# Substitutions in a minibinder against a bacterial PC4 domain protein

The target was a bacterial transcriptional coactivator p15 (PC4) C-terminal domain-containing protein.

Target sequence: MSDTKKPAAKVTLYPVTAAIWRNQNPSGVFYSVTFERSFKDDAGKWQSASTFNANDLLLLAKVADQAHSEIFKLRAKDRQADQTDEDAA

Starting binder sequence: SEDEIMALKNLLKQIRKIIRQVRRELKAAAKAIKDAKKKDGDDDDDVKAVYKKYGFKNESDLKLAIRALAILERLERRLERELRALEEEEESS

This is the structural model for those sequences.
Amino acid sequence: MSDTKKPAAKVTLYPVTAAIWRNQNPSGVFYSVTFERSFKDDAGKWQSASTFNANDLLLLAKVADQAHSEIFKLRAKDRQADQTDEDAA
Amino acid sequence: SEDEIMALKNLLKQIRKIIRQVRRELKAAAKAIKDAKKKDGDDDDDVKAVYKKYGFKNESDLKLAIRALAILERLERRLERELRALEEEEESS
Repeated sequence: MSDTKKPAAKVTLYPVTAAIWRNQNPSGVFYSVTFERSFKDDAGKWQSASTFNANDLLLLAKVADQAHSEIFKLRAKDRQADQTDEDAA
Repeated sequence: SEDEIMALKNLLKQIRKIIRQVRRELKAAAKAIKDAKKKDGDDDDDVKAVYKKYGFKNESDLKLAIRALAILERLERRLERELRALEEEEESS
């Protein structure tokens, strides 16, 4: 409702999407992932599912691999930001 | 941190769930194809019907699903290595 959180990144190979969420606690920042499949229902409205058809499995595998790589990039950016002074390189 | 370990365990759990589903579907398809070949031999209409039943046009489509499984298994191994490294880091601190 009023506390809508947006993902830090999305990886999409239609109809499969991985949403990457940035979480912060006192010990630091960590990332989590959710996987969804988009489809239109009988009324023509877009819906999401957390199950996948056999035909989507190769795309799901590729999306999962890319999401892991994206988390690695986000963690590297966080480390660079911590190491760079305010003058920035 | 323990939060990073939990997040990585959650991702690994989701990837393993997907791997189990893919393995189960491929095993069932491979068994059905083998059984059909025993009855009628290779390239028979019965074998083609089995491929279609499991959502494959032919053997090439099955090979693509096997590639998808290989990608997922490689990702699983990477995640397991990362989790082990994080757990060792926490034990040392």

All structures and binding effects were computed rather than measured, and may be mistaken.

## The third helix and the target's helical face

The first design introduced Glu82Gln into the starting binder, the initial reference, at a third-helix position that hydrogen-bonded to target His68. The substitution was predicted to be harmful. No reliable binding mode emerged; since glutamine can also hydrogen-bond, the glutamate's charge may have mattered.

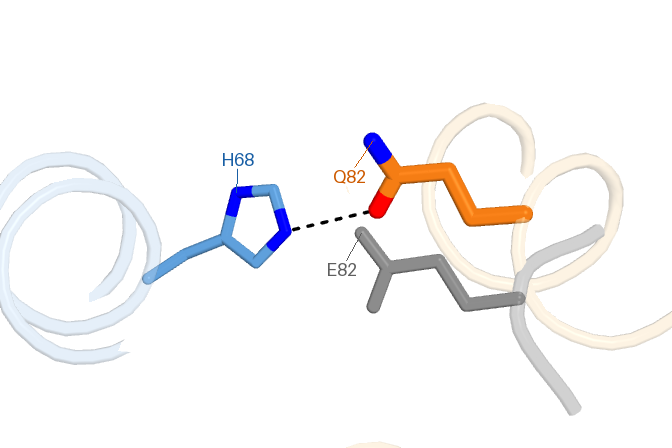
Glu82Gln beside target His68, with the old side chain gray, the new one orange and target residues blue. Dashes in these pictures mark polar contacts in a single prediction; the description keeps to bonds found in a majority of the models.

Leu75Phe enlarged a side chain that rested on target Ala64. It was predicted to be harmless, and the reference was kept. The ring reached target Asp65 as well as Ala64, suggesting room for bulk but little reward for it.

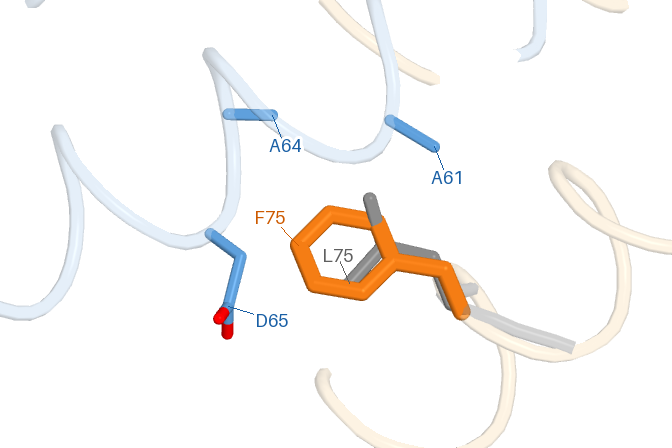
Leu75Phe near target Ala61, Ala64 and Asp65, with the old binder laid onto the new pose.

Arg78Ala/Leu79Val/Glu82Ile replaced a salt bridge to target Asp65, along with packing and a hydrogen bond at target His68. Together the substitutions were predicted to be harmful. The binder's placement became uncertain, plausibly because alanine and isoleucine could not supply the polar interactions.

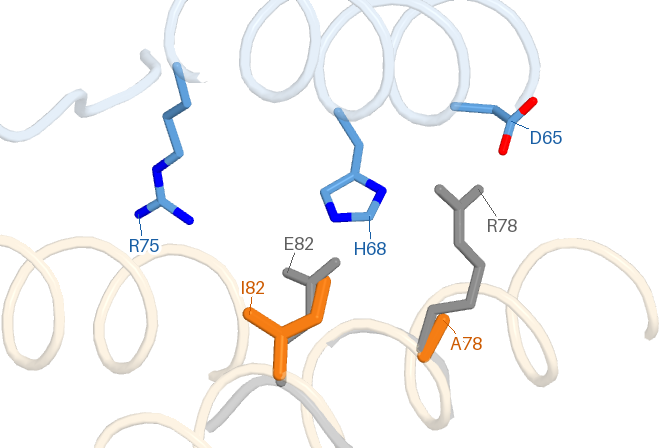
Glu82Ile and Arg78Ala laid onto the earlier pose, with target Asp65, His68 and Arg75.

## The patch around target Leu57 and Leu60

In the binder's first helix, Val22Ala trimmed a side chain that lay against target Leu57. The predicted effect was harmful. No dependable complex was obtained, and alanine was probably too short to cover the leucine.

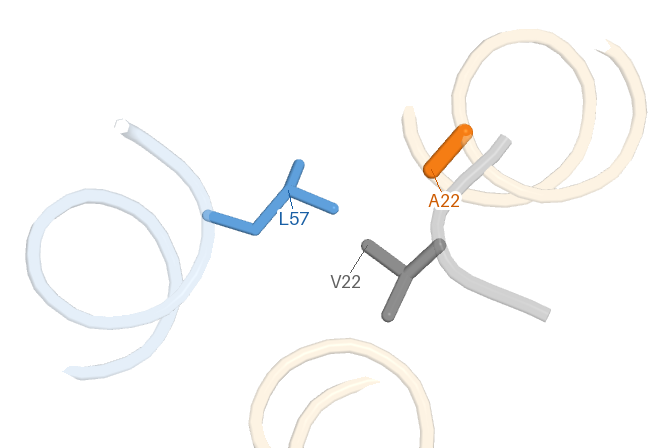
Val22Ala beside target Leu57.

One turn away, Ile18Val removed a single carbon from a residue touching target Leu60. This was predicted to be harmful. With the pose unresolved, the reason could only be inferred: this nonpolar contact may have needed isoleucine's full reach.

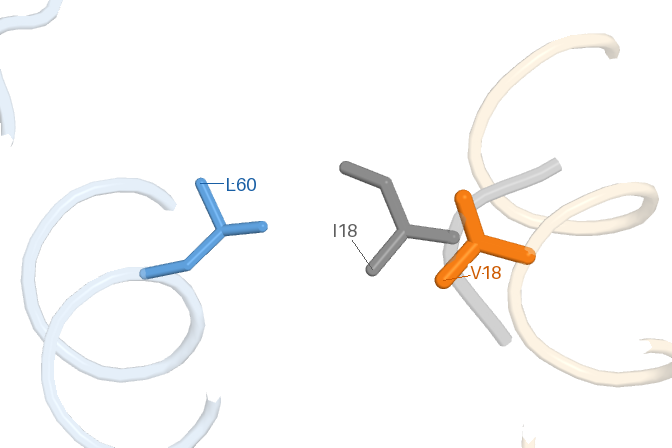
Ile18Val laid onto the earlier pose, beside target Leu60.

In Ser1Trp/Asn10Ile/Leu72Glu, the original serine had no stable partner, the asparagine grazed target Val33, and the leucine sat against target Ala61. The combination was predicted to be harmful and gave no trustworthy pose. Burying a carboxylate against a nonpolar surface was a likely cost, although it was not tested alone.

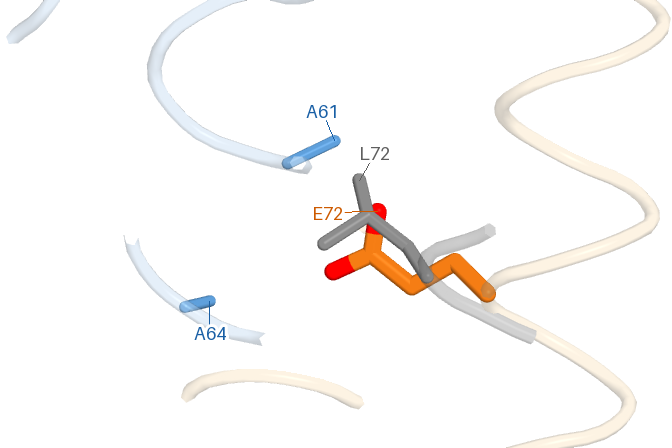
Leu72Glu laid onto the earlier pose, with target Ala61 and Ala64.

Val22Pro/Glu25Leu/Ile71Leu changed the valine on target Leu57, a glutamate without a steady contact, and an isoleucine on target Ala61. Predicted to be very helpful, this design became the reference. Binder Pro22 retained target Leu57, while the leucines at 25 and 71 brushed target Ala54 and target Leu58 and Ala61, respectively.

Contacts also shifted along the first helix. Binder Leu8 gained target Phe72, binder Gln14 gained target Val33, binder Ile15 moved from target Phe35 to Ala64, and binder Asp3 left target Phe30. Proline can bend a helix and may have reseated this one, but no substitution could be credited individually.

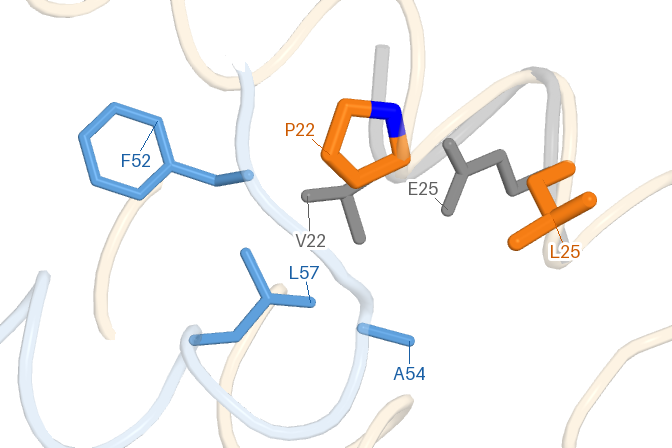
Val22Pro and Glu25Leu near target Phe52, Ala54 and Leu57, with the old binder laid onto the new pose.

Met6Val/Ala68Arg altered a methionine on target Phe30 and an alanine nestled against target Leu57 and Leu58. The pair was predicted to be very harmful. The binder could not be placed reliably, perhaps because a long, charged arginine did not fit against the leucines, though shortening the methionine could also have contributed.

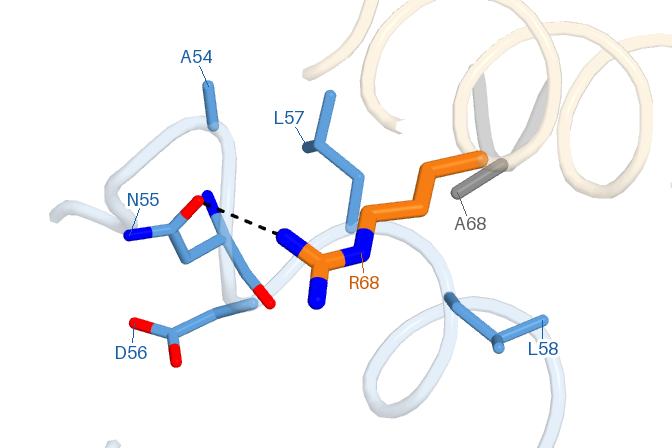
Ala68Arg among target Ala54, Asn55, Asp56, Leu57 and Leu58.

## The target's strands and the binder's loop

Asn10His/Leu72Ala/Glu82Tyr touched separate sites. The asparagine had met target Ser32 and hydrogen-bonded to the backbone of target Val33, the leucine had covered target Leu60 and Ala61, and the glutamate had bonded to target His68. A strongly harmful effect was predicted, with no settled pose. Disrupted hydrogen bonds and lost nonpolar packing were both plausible causes.

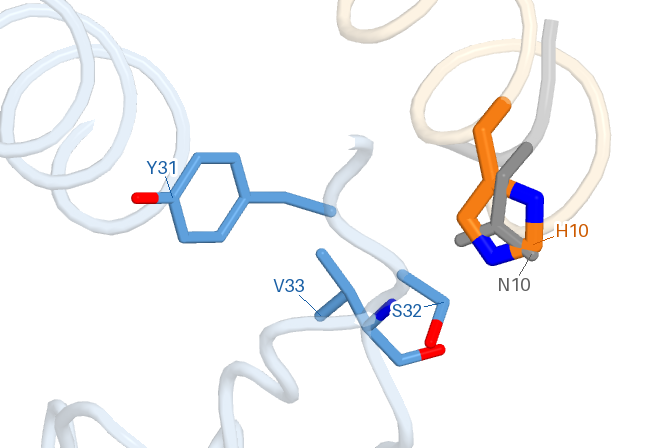
Asn10His beside target Tyr31, Ser32 and Val33.

Leu11Phe/Ala68Val enlarged both a leucine contacting target Val33, Phe35 and His68 and the alanine on target Leu57 and Leu58. The design was predicted to be very harmful. No convincing complex formed in the model, and either larger side chain might have crowded the interface.

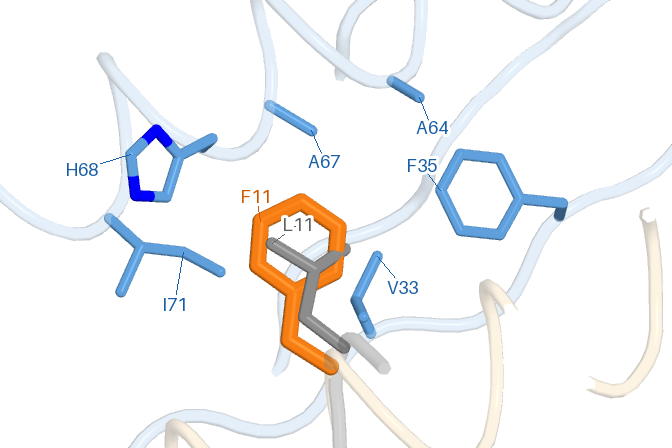
Leu11Phe among target Val33, Phe35, Ala64, Ala67, His68 and Ile71.

In the binder's loop, Phe56Leu replaced a ring that leaned on target Ala54. It was predicted to be helpful and was carried forward. The leucine itself made no lasting contact, but binder Gln21 hydrogen-bonded to the backbone of target Phe52, binder Pro22 packed against that residue, and the backbone of binder Gly55 bonded to target Asn55. Removing the ring apparently let nearby residues settle closer.

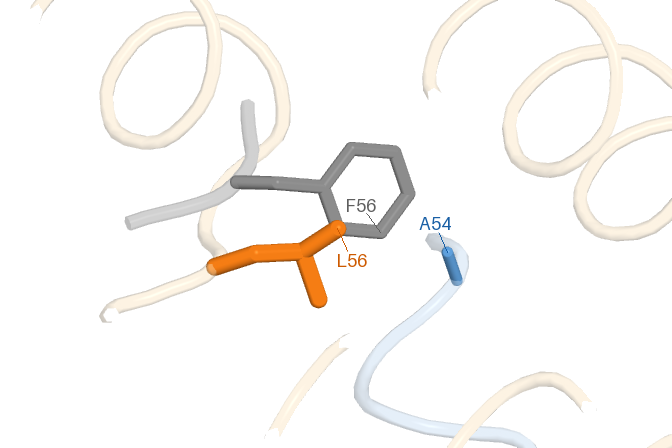
Phe56Leu beside target Ala54.

Ala7Lys placed a long, charged side chain where alanine had lightly touched target Tyr31 and Ile71. This was predicted to be severely harmful. The pose became uncertain, probably because the site offered lysine too little room or too little water.

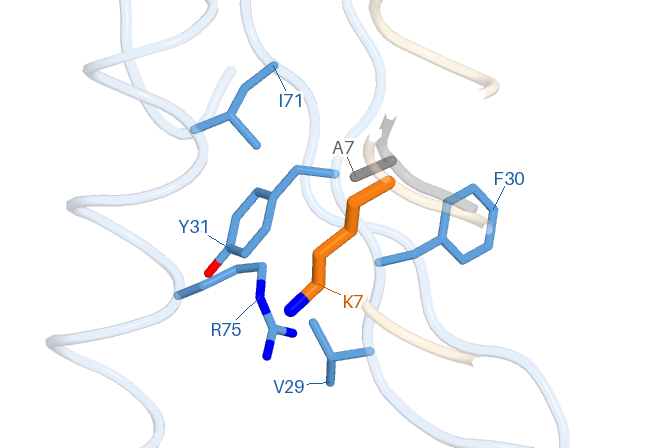
Ala7Lys laid onto the earlier pose, with target Val29, Phe30, Tyr31, Ile71 and Arg75.

Leu11Phe/Leu75Phe exchanged one leucine then touching target Phe35 and His68, and another touching target Ala64 and Asp65. The pair was predicted to be helpful and entered the reference. Binder Phe11 spanned Val33 and Phe35 on the target's strand and Ala64, Ala67, His68 and Ile71 on its helix, while binder Phe75 added target His68. Binder Ile15 returned from target Ala64 to Phe35, and binder Glu4 lost target Phe72.

Better filling of the groove between strand and helix was the likely benefit, although the rings may have cooperated. In hindsight, Ala68Val was the likelier source of harm in Leu11Phe/Ala68Val.

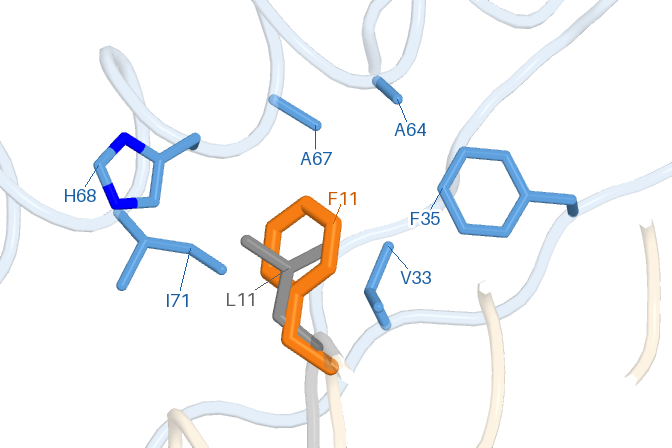
Leu11Phe with target Val33, Phe35, Ala64, Ala67, His68 and Ile71.

## The rim and its surroundings

Lys48Arg changed a second-helix residue with no regular target contact. The substitution was predicted to be harmless and was not retained. Arginine kept the charge and likewise found no partner, which probably explained the indifference.

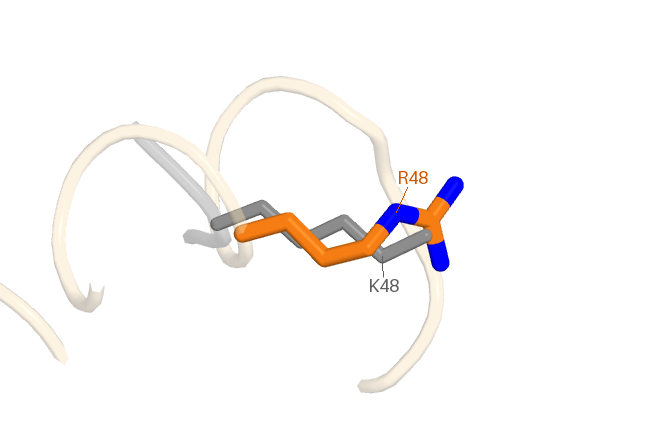
Lys48Arg, with no target residue near enough to be drawn.

Asp3Asn/Gly55Val/Ala68Gly involved an aspartate against target Gly28 and Val29, the glycine bonded to target Asn55, and the alanine on target Leu57 and Leu58. The set was predicted to be helpful, giving a new reference. Binder Asn3 hydrogen-bonded to target Asn25 and lay on target Phe30, binder Val55 kept the backbone bond, and binder Gly68 only skimmed target Leu57, Leu58 and Ala61.

Binder Leu56 and Ala65 gained target Asn55 and Ala54, respectively, whereas binder Phe11, Gln21 and Leu64 lost their respective contacts with target Ala64, Phe52 and Leu58. The new hydrogen bond or a closer approach permitted by glycine could have helped; the two were not separated.

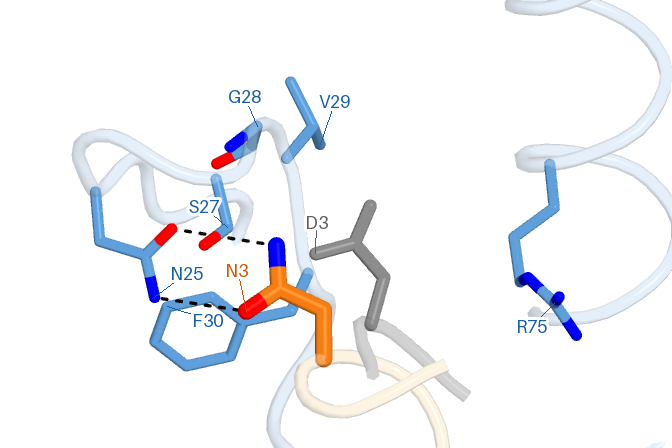
Asp3Asn among target Asn25, Ser27, Gly28, Val29, Phe30 and Arg75.

Arg78Lys exchanged the salt-bridge partner of target Asp65. Its predicted effect was neutral, so the reference stood. Lysine preserved the bridge, suggesting that either positive side chain could serve.

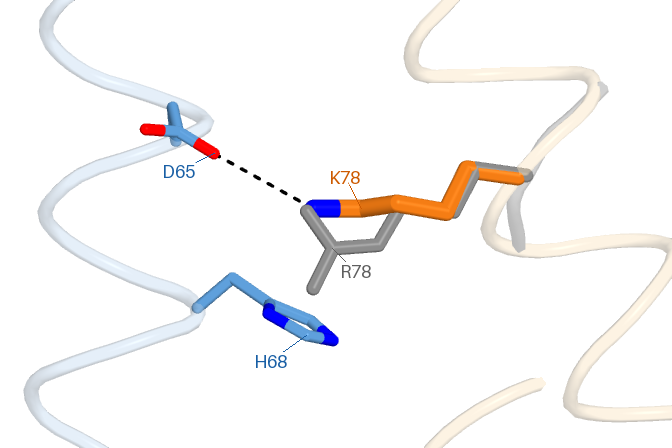
Arg78Lys beside target Asp65 and His68.

Glu4Asn/Leu56Arg/Ala65Met replaced a glutamate salt-bridged to target Arg75, a leucine on target Asn55 and an alanine on target Ala54. The design was predicted to be harmful and was set aside. Binder Asn4 only grazed target Arg75, binder Arg56 had no steady partner, and binder Met65 added target Leu57. Despite some new packing elsewhere, binder Ile18 and Pro22 both lost target Phe52, and the proline also lost target Asn53. These losses and the broken salt bridge may have outweighed the gains.

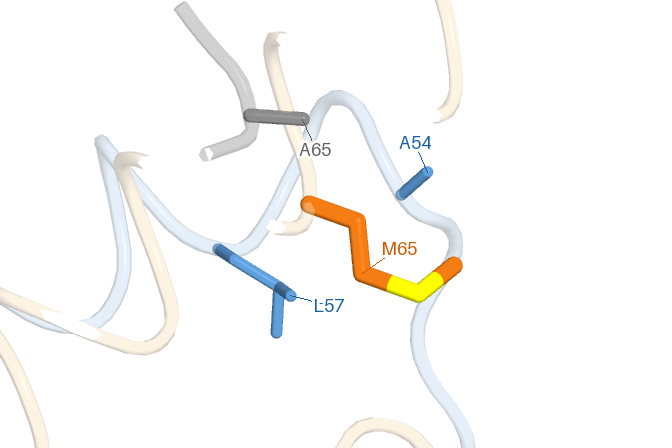
Ala65Met beside target Ala54 and Leu57.

## The whole interface

The best design carried Asp3Asn/Leu11Phe/Val22Pro/Glu25Leu/Gly55Val/Phe56Leu/Ala68Gly/Ile71Leu/Leu75Phe. It was predicted to be far better than the start, with a confidently modelled interface.

Final binder sequence: SENEIMALKNFLKQIRKIIRQPRRLLKAAAKAIKDAKKKDGDDDDDVKAVYKKYVLKNESDLKLAIRGLALLERFERRLERELRALEEEEESS

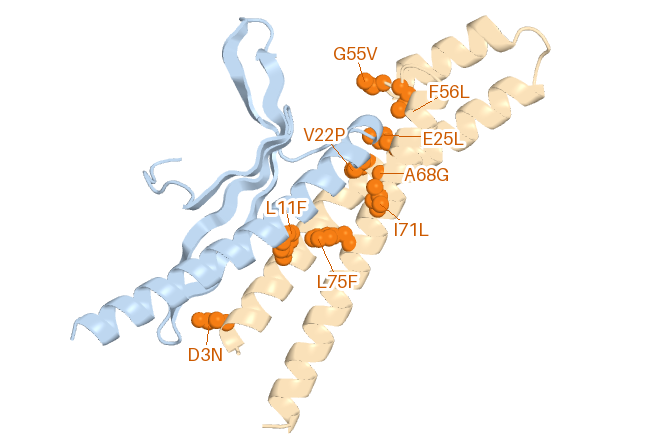
The final complex, with the target pale blue, the binder pale orange and side chains that differ from the start as orange spheres.

The predictions favored a nonpolar core supplied by the binder's first and third helices. It comprised phenylalanine at 11 in the groove between the target's strand and helix, another at 75, isoleucine at 18, proline at 22 beside target Phe52 and Leu57, and leucine at 72 over target Leu60 and Ala61. Polar contacts bordered this core: binder Asn3, Glu4, Asn10 and Glu82 paired with target Asn25, Arg75, the Val33 backbone and His68, respectively, and either arginine or lysine at binder position 78 met target Asp65.

Elsewhere on the binder, the predictions favored less bulk, with alanine at 7, glycine or alanine at 68, and leucine over phenylalanine at 56. They disfavored lysine at 7, valine at 18, alanine at 22 and glutamine at 82. Larger residues at 68, a charged or small residue at 72 and loss of the acid at 4 also appeared best avoided, although that evidence came only from combined substitutions.